Client: What is the target, and where does the binder sit?

Consultant: It is a bacterial YdhG-like domain-containing protein, possibly just one domain of it. The binder, an antibody Fv, sits on a helix near the C-terminus and the neighbouring loops. Every structure and outcome here is a computed prediction, with no assay behind it.

Client: Here are the sequences, numbered sequentially along each chain.

Target: MESASAQIDAKIKQLADWRGKTFAQVRAIIHAADPEIVEEWKWVKPTNPGTPVFSHAGIVCTGETYKSVVKLTFAKGAALKDPAGLFNSSLDGNVRRAIDIHEDDKIDEGALKDLIRAAVELNLNSKKPRRA

Starting Fv: VH: EVQLQQSGPELVQPGASVKISCKTSGYTFTKYGMHWVKQSHGKSLEWIGGINPHNGKTSYKQSFKDKATLTVDKSSSTAYMELNSLTSEDSAVYYCATYSPFYWGQGTLVTVSA VL: DILLTQSPAILSVSPGERVSFSCRASQSVGSFLHWFQQRINGSPRLLIEYASSLASGIPSRFSGSGSGTDFTLTINSVESEDIADYYCQQRLEWPVTFGSGTKLEIK

Predicted starting complex, target first:
């Protein structure tokens, strides 16, 4: 069984278009934001060969590729500050928010790093013991 | 080598406008949001606003919404800030900057005098 | 707007001494507090990001600590080249805000 990172490598190579390049760039930004990010390959089933997941103390975000979109979904996105306005999808969701990246889109990479760090911190605060 | 090269000092009269340029090199201009900061002599730094260099979307501190206009020119990798209706309170050094990574211009002195 | 209060306004120390700079936020910013240095006639230079992460190329004598509302920048053995103004910054929320600065002088 290949590691989650090897599976993500293979997925990027298999795409062989702008979505693979974009996902590789975003993946690099996520790791630059937090060196402790762990890659996972989850929800494997007959209709889904697996989903890339980026985690630190819980899920930070997932990366999915669709016909015209590379989508980053933040599991707790509704609880995050997003001053640069990166979220553009799932805006009506109770907990999730997403960033849809289209061909030729350029994300503010500094703002994305800040957003990743905020998601990690939210996870870490959920793991802390409740004390007065 | 990354550089944010700002235009030179401005000496202007009250009521005038000034447009400050910030020419970038050494990185892809559209990667990072561009921000502008005012530093008055003897005072702390004050964020004016930011602009997404890819699509031109702007955000301003409320006190600067009617004072400053941020624009970009992608073909020349240059950001601009225009200040209108200048008063002596606008005399300051103005910086362009990115924050992550932390790149700052050398600053542009604007002096407003009668 | 998140107010950042720096204290003291001036620190005057001898070479080799340990010095600490304080920054307090009017509401929690978690770990989203950054420190930078500005030498006379110079542009700002990042020292610490996210409260405690040392920026690339910054000497190890610099360190940062704190979370929530109370943050500290420390120089464990001050050198003459450390003469500068020191600022904290938050950008968790916009408007981005800065502290009023602490001037470091060497006796």
């Amino acid at each position: 069984m290949e590691s989650a990172s090897a599976q993500i490598d293979a997925k990027i190579k298999q795409l062989a278009d702008w979505r693979g390049k974009t996902f590789a760039q975003v993946r690099a930004i996520i790791h630059a934001a937090d060196p402790e990010i762990v890659e996972e390959w989850k929800w494997v089933k007959p209709t889904n060969p697996g989903t890339p997941v980026f985690s630190h103390a819980g899920i930070v975000c997932t990366g999915e590729t669709y016909k015209s979109v590379v989508k980053l979904t933040f599991a707790k996105g509704a609880a995050l500050k997003d001053p640069a306005g990166l979220f553009n999808s799932s805006l009506d969701g109770n907990v999730r928010r997403a960033i849809d990246i289209h061909e030729d889109d350029k994300i503010d990479e500094g703002a994305l790093k800040d957003l990743i760090r905020a998601a990690v911190e939210l996870n870490l605060n959920s793991k802390k013991p409740r004390r007065a | 080598e990354v550089q944010l090269q700002q235009s030179g000092p401005e000496l202007v009269q009250p009521g005038a406008s000034v447009k400050i340029s910030c020419k970038t090199s050494g990185y892809t201009f559209t990667k990072y949001g561009m921000h502008w900061v005012k530093q008055s002599h003897g005072k702390s730094l004050e964020w004016i606003g930011g602009i997404n260099p890819h699509n031109g979307k702007t955000s301003y501190k409320q006190s600067f919404k009617d004072k400053a206009t941020l624009t970009v020119d992608k073909s020349s990798s240059t950001a601009y800030m225009e200040l209108n209706s200048l008063t002596s309170e606008d005399s300051a050094v103005y910086y362009c900057a990115t924050y992550s990574p932390f790149y700052w211009g050398q600053g542009t002195l604007v002096t407003v005098s009668a | 707007d998140i107010l950042l209060t720096q204290s003291p306004a001036i620190l005057s120390v001898s070479p080799g001494e340990r010095v600490s700079f304080s920054c307090r936020a009017s509401q929690s910013v978690g770990s989203f507090l950054h420190w930078f240095q500005q030498r006379i006639n110079g542009s700002p230079r990042l020292l610490i990001e996210y409260a405690s992460s040392l920026a690339s190329g910054i000497p190890s004598r610099f360190s940062g600590s704190g979370s929530g509302t109370d943050f500290t920048l420390t120089i464990n053995s001050v050198e003459s080249e450390d003469i500068a103004d020191y600022y904290c910054q938050q950008r968790l929320e916009w408007p981005v805000t800065f502290g009023s600065g602490t001037k470091l002088e060497i006796k």

Each variant is built on the best design so far, the reference. If I introduce VH K31R and VL G30D/L92Y, does predicted binding go down?

Consultant: Yes, it drops sharply, and no reliable pose emerges. In the reference, VH Lys31 hydrogen-bonds backbone to backbone with target Glu109, VL Leu92 rests on target Lys81, and VL Gly30 grazes target Glu121. An aspartate there might repel that glutamate, but the three mutations cannot be separated.

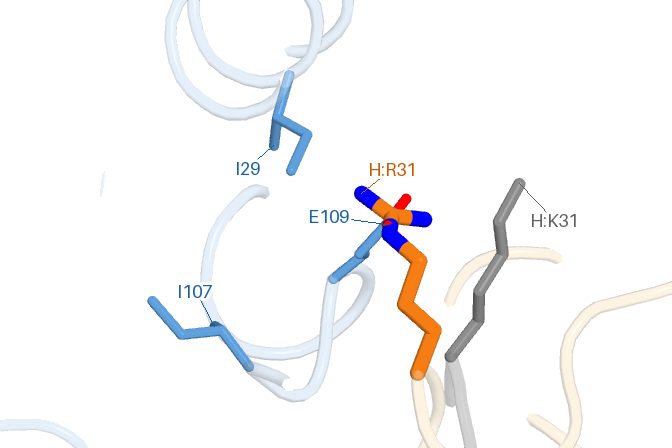
VH K31R overlaid on the reference pose near target Glu109, with the old side chain gray, the new orange and target residues blue. In every panel, a dashed line is a polar contact in that particular model; the text counts only contacts that most of the models share.

Client: Does the VH K57R, VL Y50S/L92P variant hold the target more tightly?

Consultant: Seemingly not; its predicted grip loosens greatly, leaving the placement uncertain. VL Tyr50 hydrogen-bonds to target Asp114 and lies against target Arg117, and serine is probably too short for either job. Proline may also distort CDR-L3, while VH Lys57 was only peripheral.

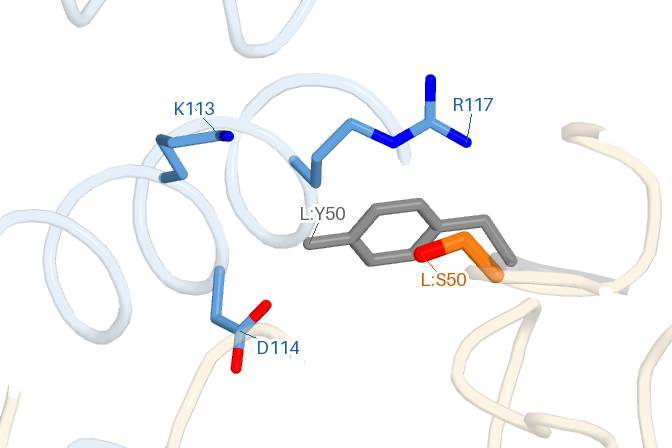
VL Y50S overlaid on the reference pose beside target Lys113, Asp114 and Arg117.

Client: How does VL S31Y/Y50W/L92F bind compared with the reference?

Consultant: Far more weakly, by prediction, with no dependable pose. VL Ser31 hydrogen-bonds to target Glu121. All three replacements are bulkier, so they may crowd the site and disrupt the bonds to target Glu121 and Asp114.

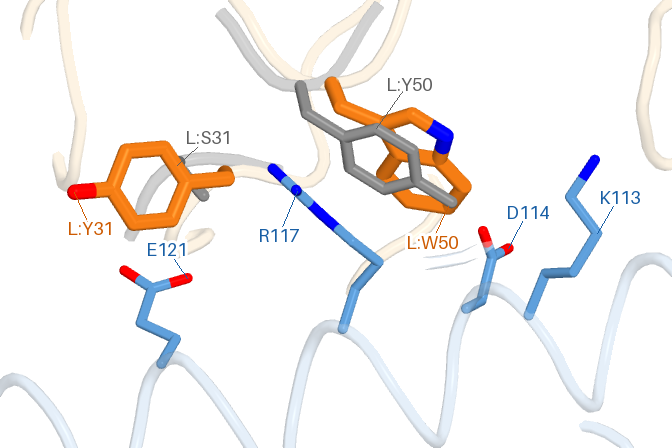
VL S31Y/Y50W overlaid on the reference pose near target Asp114, Arg117 and Glu121.

Client: Where does VH Y32R with VL F32L/W94F stand?

Consultant: Ahead in predicted binding, so it becomes the reference. VL Leu32 keeps phenylalanine's packing on target Arg117 and Ala118 but trades Glu121 for Asp114. VL Phe94 covers target Pro83 and Ala84 as tryptophan did. VH Arg32 gives up tyrosine's contact with target Glu109 and only brushes Asp108.

Elsewhere, VH Lys31 gains a salt bridge to target Glu109 and VH Tyr99 settles on target Gly110 and Ala111, while VL Ser31 loses its backbone bond and VL Arg91 and Glu93 lose some packing. The smaller VL side chains may seat the helix better, though no single mutation can take the credit.

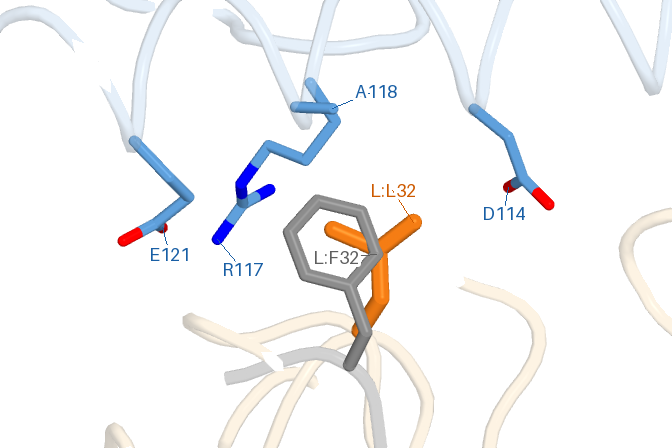
VL F32L beside target Asp114, Arg117, Ala118 and Glu121.

Client: Suppose someone swaps in VH S100M and VL S31A/L32I. Is that an upgrade?

Consultant: No, a large predicted downgrade, without a trustworthy pose. VH Ser100 hydrogen-bonds with target Gly110, Lys113 and Asp114, and VL Ser31 with target Arg117 and Glu121. Removing both hydroxyls plausibly breaks much of that network, and isoleucine's branching may fit the helix less well.

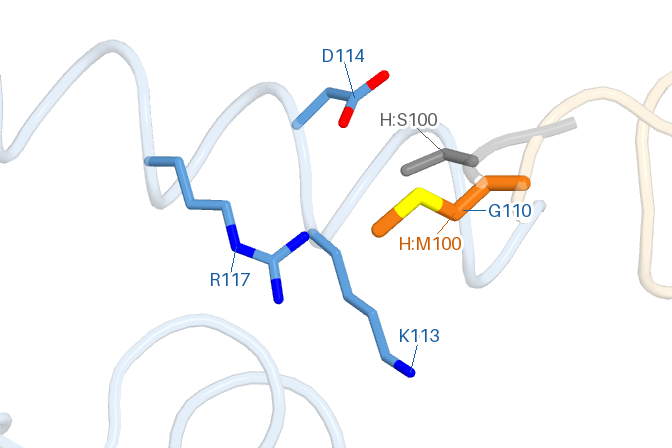
VH S100M beside target Gly110, Lys113, Asp114 and Arg117.

Client: What happens to binding with VL E49W/R91K/E93Y?

Consultant: It likely falls a long way, and the model cannot place the Fv with confidence. The original residues all form salt bridges: framework Glu49 with target Lys113, Arg91 with target Asp114, and Glu93 with target Lys81. The aromatics remove two charges, and lysine may not reproduce arginine's geometry.

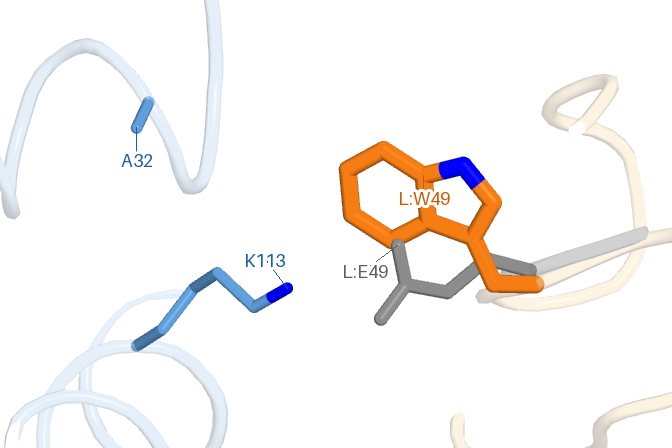
VL E49W overlaid on the reference pose near target Ala32 and Lys113.

Client: So if I introduce VH Y99F and VL R91M/L92F, does binding go down?

Consultant: Yes, a steep drop is predicted, with the pose unresolved. Methionine cannot preserve VL Arg91's salt bridge to target Asp114, one plausible cause. VH Tyr99 also loses its hydroxyl, and VL position 92 grows bulkier beside target Lys81.

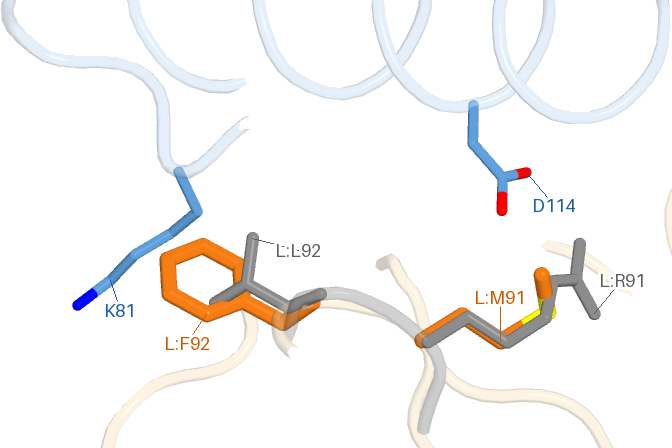
VL R91M/L92F overlaid on the reference pose near target Lys81 and Asp114.

Client: Does the VH K31G/G33S, VL S53R variant hold on more tightly?

Consultant: Seemingly yes; it is predicted to bind better and is the new reference. VL Ser53 had no lasting contact, whereas arginine hydrogen-bonds to the backbone of target Ala32 and Ala33 and packs on Pro35, despite the like charge of nearby Arg117.

VH Gly31 sheds lysine's packing and salt bridge but keeps the backbone bond to target Glu109. VH Ser33 loses glycine's backbone bond to target Asp108. VH His54 also leaves target Asp105, and VL Phe94 leaves target Ala84. The arginine's new foothold may outweigh these losses, but it is never tried alone.

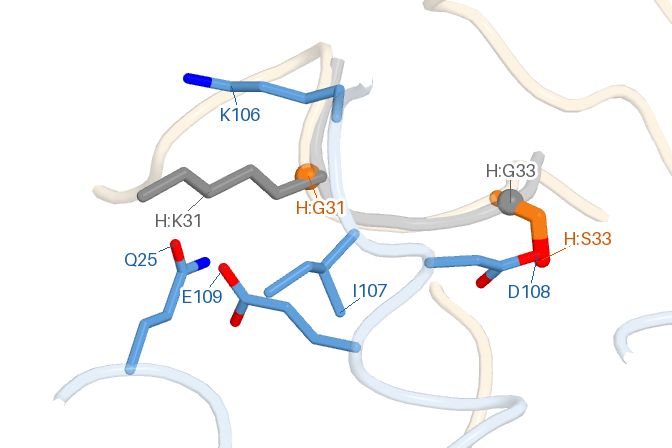
VH K31G/G33S near target Lys106, Ile107, Asp108 and Glu109.

Client: Describe how VH S100E with VL S31N/Y50Q binds.

Consultant: Much more weakly than the reference, the prediction says, and with no clear pose. Glutamate puts a longer, negative side chain where VH Ser100 bonded to target Asp114. Asparagine and glutamine remain polar but may miss their predecessors' hydrogen bonds, and glutamine has no ring to lay against target Lys113 and Arg117.

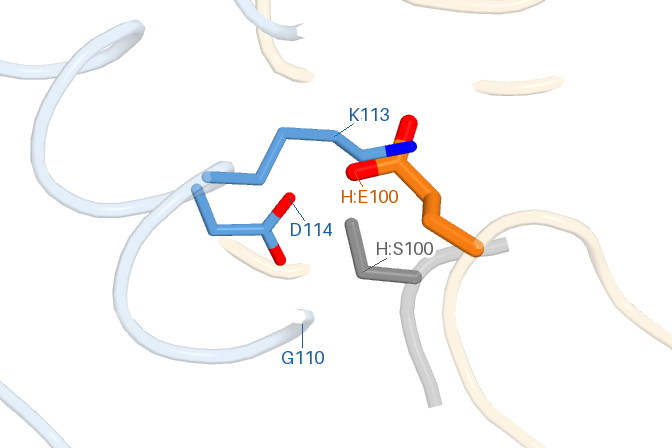
VH S100E overlaid on the reference pose beside target Gly110, Lys113 and Asp114.

Client: Where does VH Y99F with VL S28V/Y50F stand against the reference?

Consultant: Far behind in the prediction, and the pose shifts. In the reference, both tyrosines hydrogen-bond to target Asp114. VH Phe99 has no stable contact, VL Phe50 keeps only target Arg117, and VH Ser100 loses its bonds to target Lys113 and Asp114. VL position 28 stays off the interface, which suggests that one or both hydroxyls help anchor the helix.

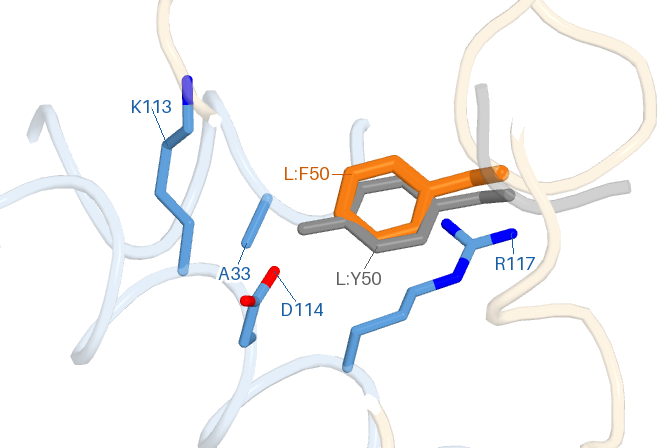
VL Y50F near target Lys113, Asp114 and Arg117.

Client: Would VH T30D with VL G30N/Y50R be an upgrade?

Consultant: No, a major predicted downgrade, with no convincing placement. VH Thr30 packs on target Lys106, where aspartate might seem complementary. However, arginine replaces VL Tyr50's ring and hydroxyl with a positive charge beside target Lys113 and Arg117, and asparagine may crowd target Glu121.

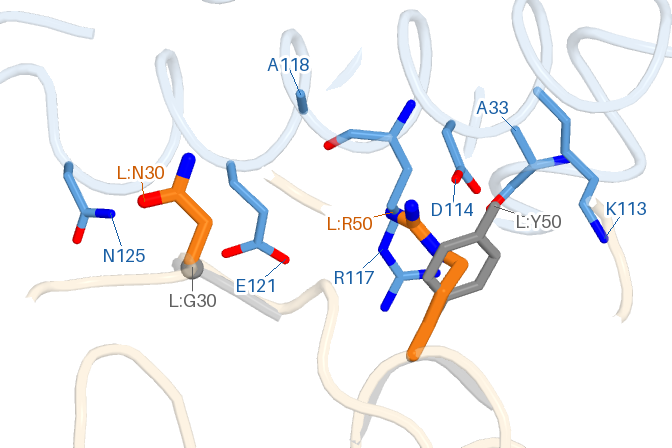
VL G30N/Y50R overlaid on the reference pose near target Lys113, Asp114, Arg117 and Glu121.

Client: What happens with VH G31L/S33I and VL G30R?

Consultant: Binding likely drops heavily, and no firm pose is found. Greasy side chains near acidic target Asp108 and Glu109 might disturb VH Gly31's backbone bond. Arginine could in principle pair with target Glu121, so the contacts leave its role unclear.

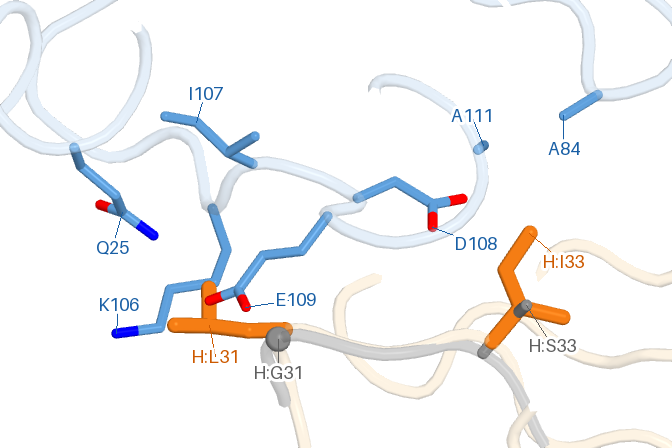
VH G31L/S33I overlaid on the reference pose near target Lys106, Asp108 and Glu109.

Client: If I introduce VH T30L/H54F/P101G, does binding go down?

Consultant: Yes, it is predicted to drop, though less drastically. VH Leu30 still packs on target Lys106, and VH Phe54 extends to target Asp104 and Asp105. VH Arg32 gains a salt bridge to target Glu109, and VH Ser33 bonds to target Asp108. But VH Ser100 loses its packing on target Gly110 and its bonds to Lys113 and Asp114. Replacing the adjacent proline, which hardly touched the target, may loosen CDR-H3.

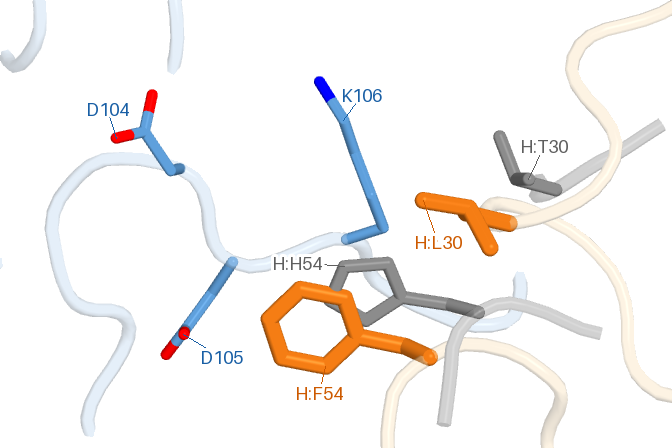
VH T30L/H54F beside target Asp104, Asp105 and Lys106.

Client: Does VL G30F/L32V/Y50K grip more tightly?

Consultant: Seemingly not; the modelled grip is far looser and the pose unsettled. Lysine removes Tyr50's ring and hydroxyl between two positive target residues. Valine may fall short of Leu32's packing on the helix, and phenylalanine adds bulk near target Glu121.

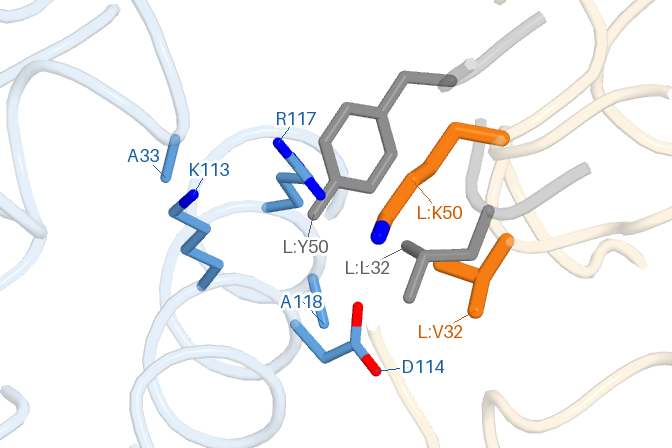
VL L32V/Y50K near target Lys113, Asp114, Arg117 and Ala118.

Client: How does VH N52I/S100N with VL G30F compare?

Consultant: It is predicted to bind far more weakly, again lacking a credible pose. VH Asn52 and VL Gly30 only skimmed the target, whereas VH Ser100 sits right against target Gly110. Even polar asparagine may be too large there, as methionine and glutamate may be.

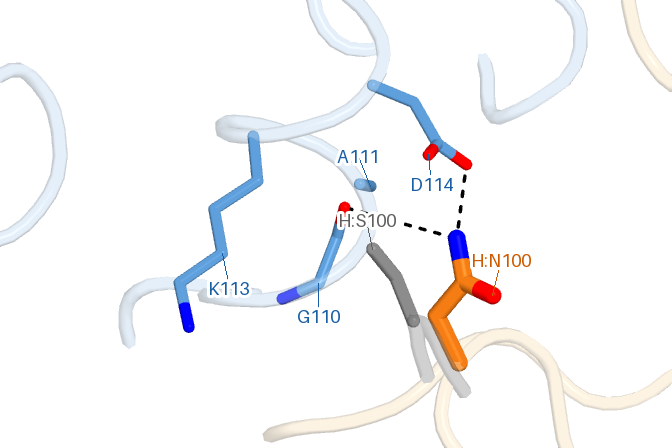
VH S100N overlaid on the reference pose beside target Gly110, Ala111, Lys113 and Asp114.

Client: Which design is best overall?

Consultant: The one carrying VH K31G/Y32R/G33S and VL F32L/S53R/W94F. It has a confidently modelled interface and is predicted to bind far better than the start.

Final Fv: VH: EVQLQQSGPELVQPGASVKISCKTSGYTFTGRSMHWVKQSHGKSLEWIGGINPHNGKTSYKQSFKDKATLTVDKSSSTAYMELNSLTSEDSAVYYCATYSPFYWGQGTLVTVSA VL: DILLTQSPAILSVSPGERVSFSCRASQSVGSLLHWFQQRINGSPRLLIEYASRLASGIPSRFSGSGSGTDFTLTINSVESEDIADYYCQQRLEFPVTFGSGTKLEIK

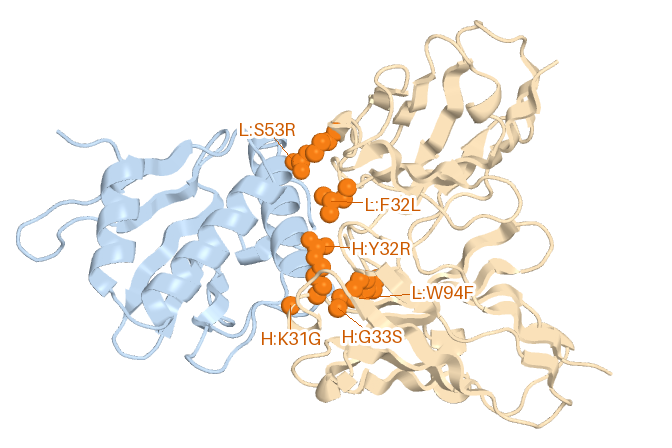
The final complex, with the target pale blue, the binder pale orange and side chains that differ from the start as orange spheres.

Client: What does this target want from a binder?

Consultant: The predictions favor surrounding target Asp114 with hydroxyls from VH Tyr99, VH Ser100 and VL Tyr50, plus a salt bridge from VL Arg91. Around that core, they favor acidic VL Glu49 and Glu93 facing target Lys113 and Lys81, a small polar VL Ser31 at target Glu121, and a VH Gly31 backbone bond to target Glu109. VL Leu32, Leu92 and Phe94 supply packing, and VL Arg53 reaches the backbone of target Ala32 and Ala33.

Since mutations always come in groups, the cautions are inferences: avoid replacing VL Tyr50, enlarging VH Ser100 or VL Gly30, removing the salt bridges, or trading the hydrogen bonds around target Asp114 for extra contacts at the rim.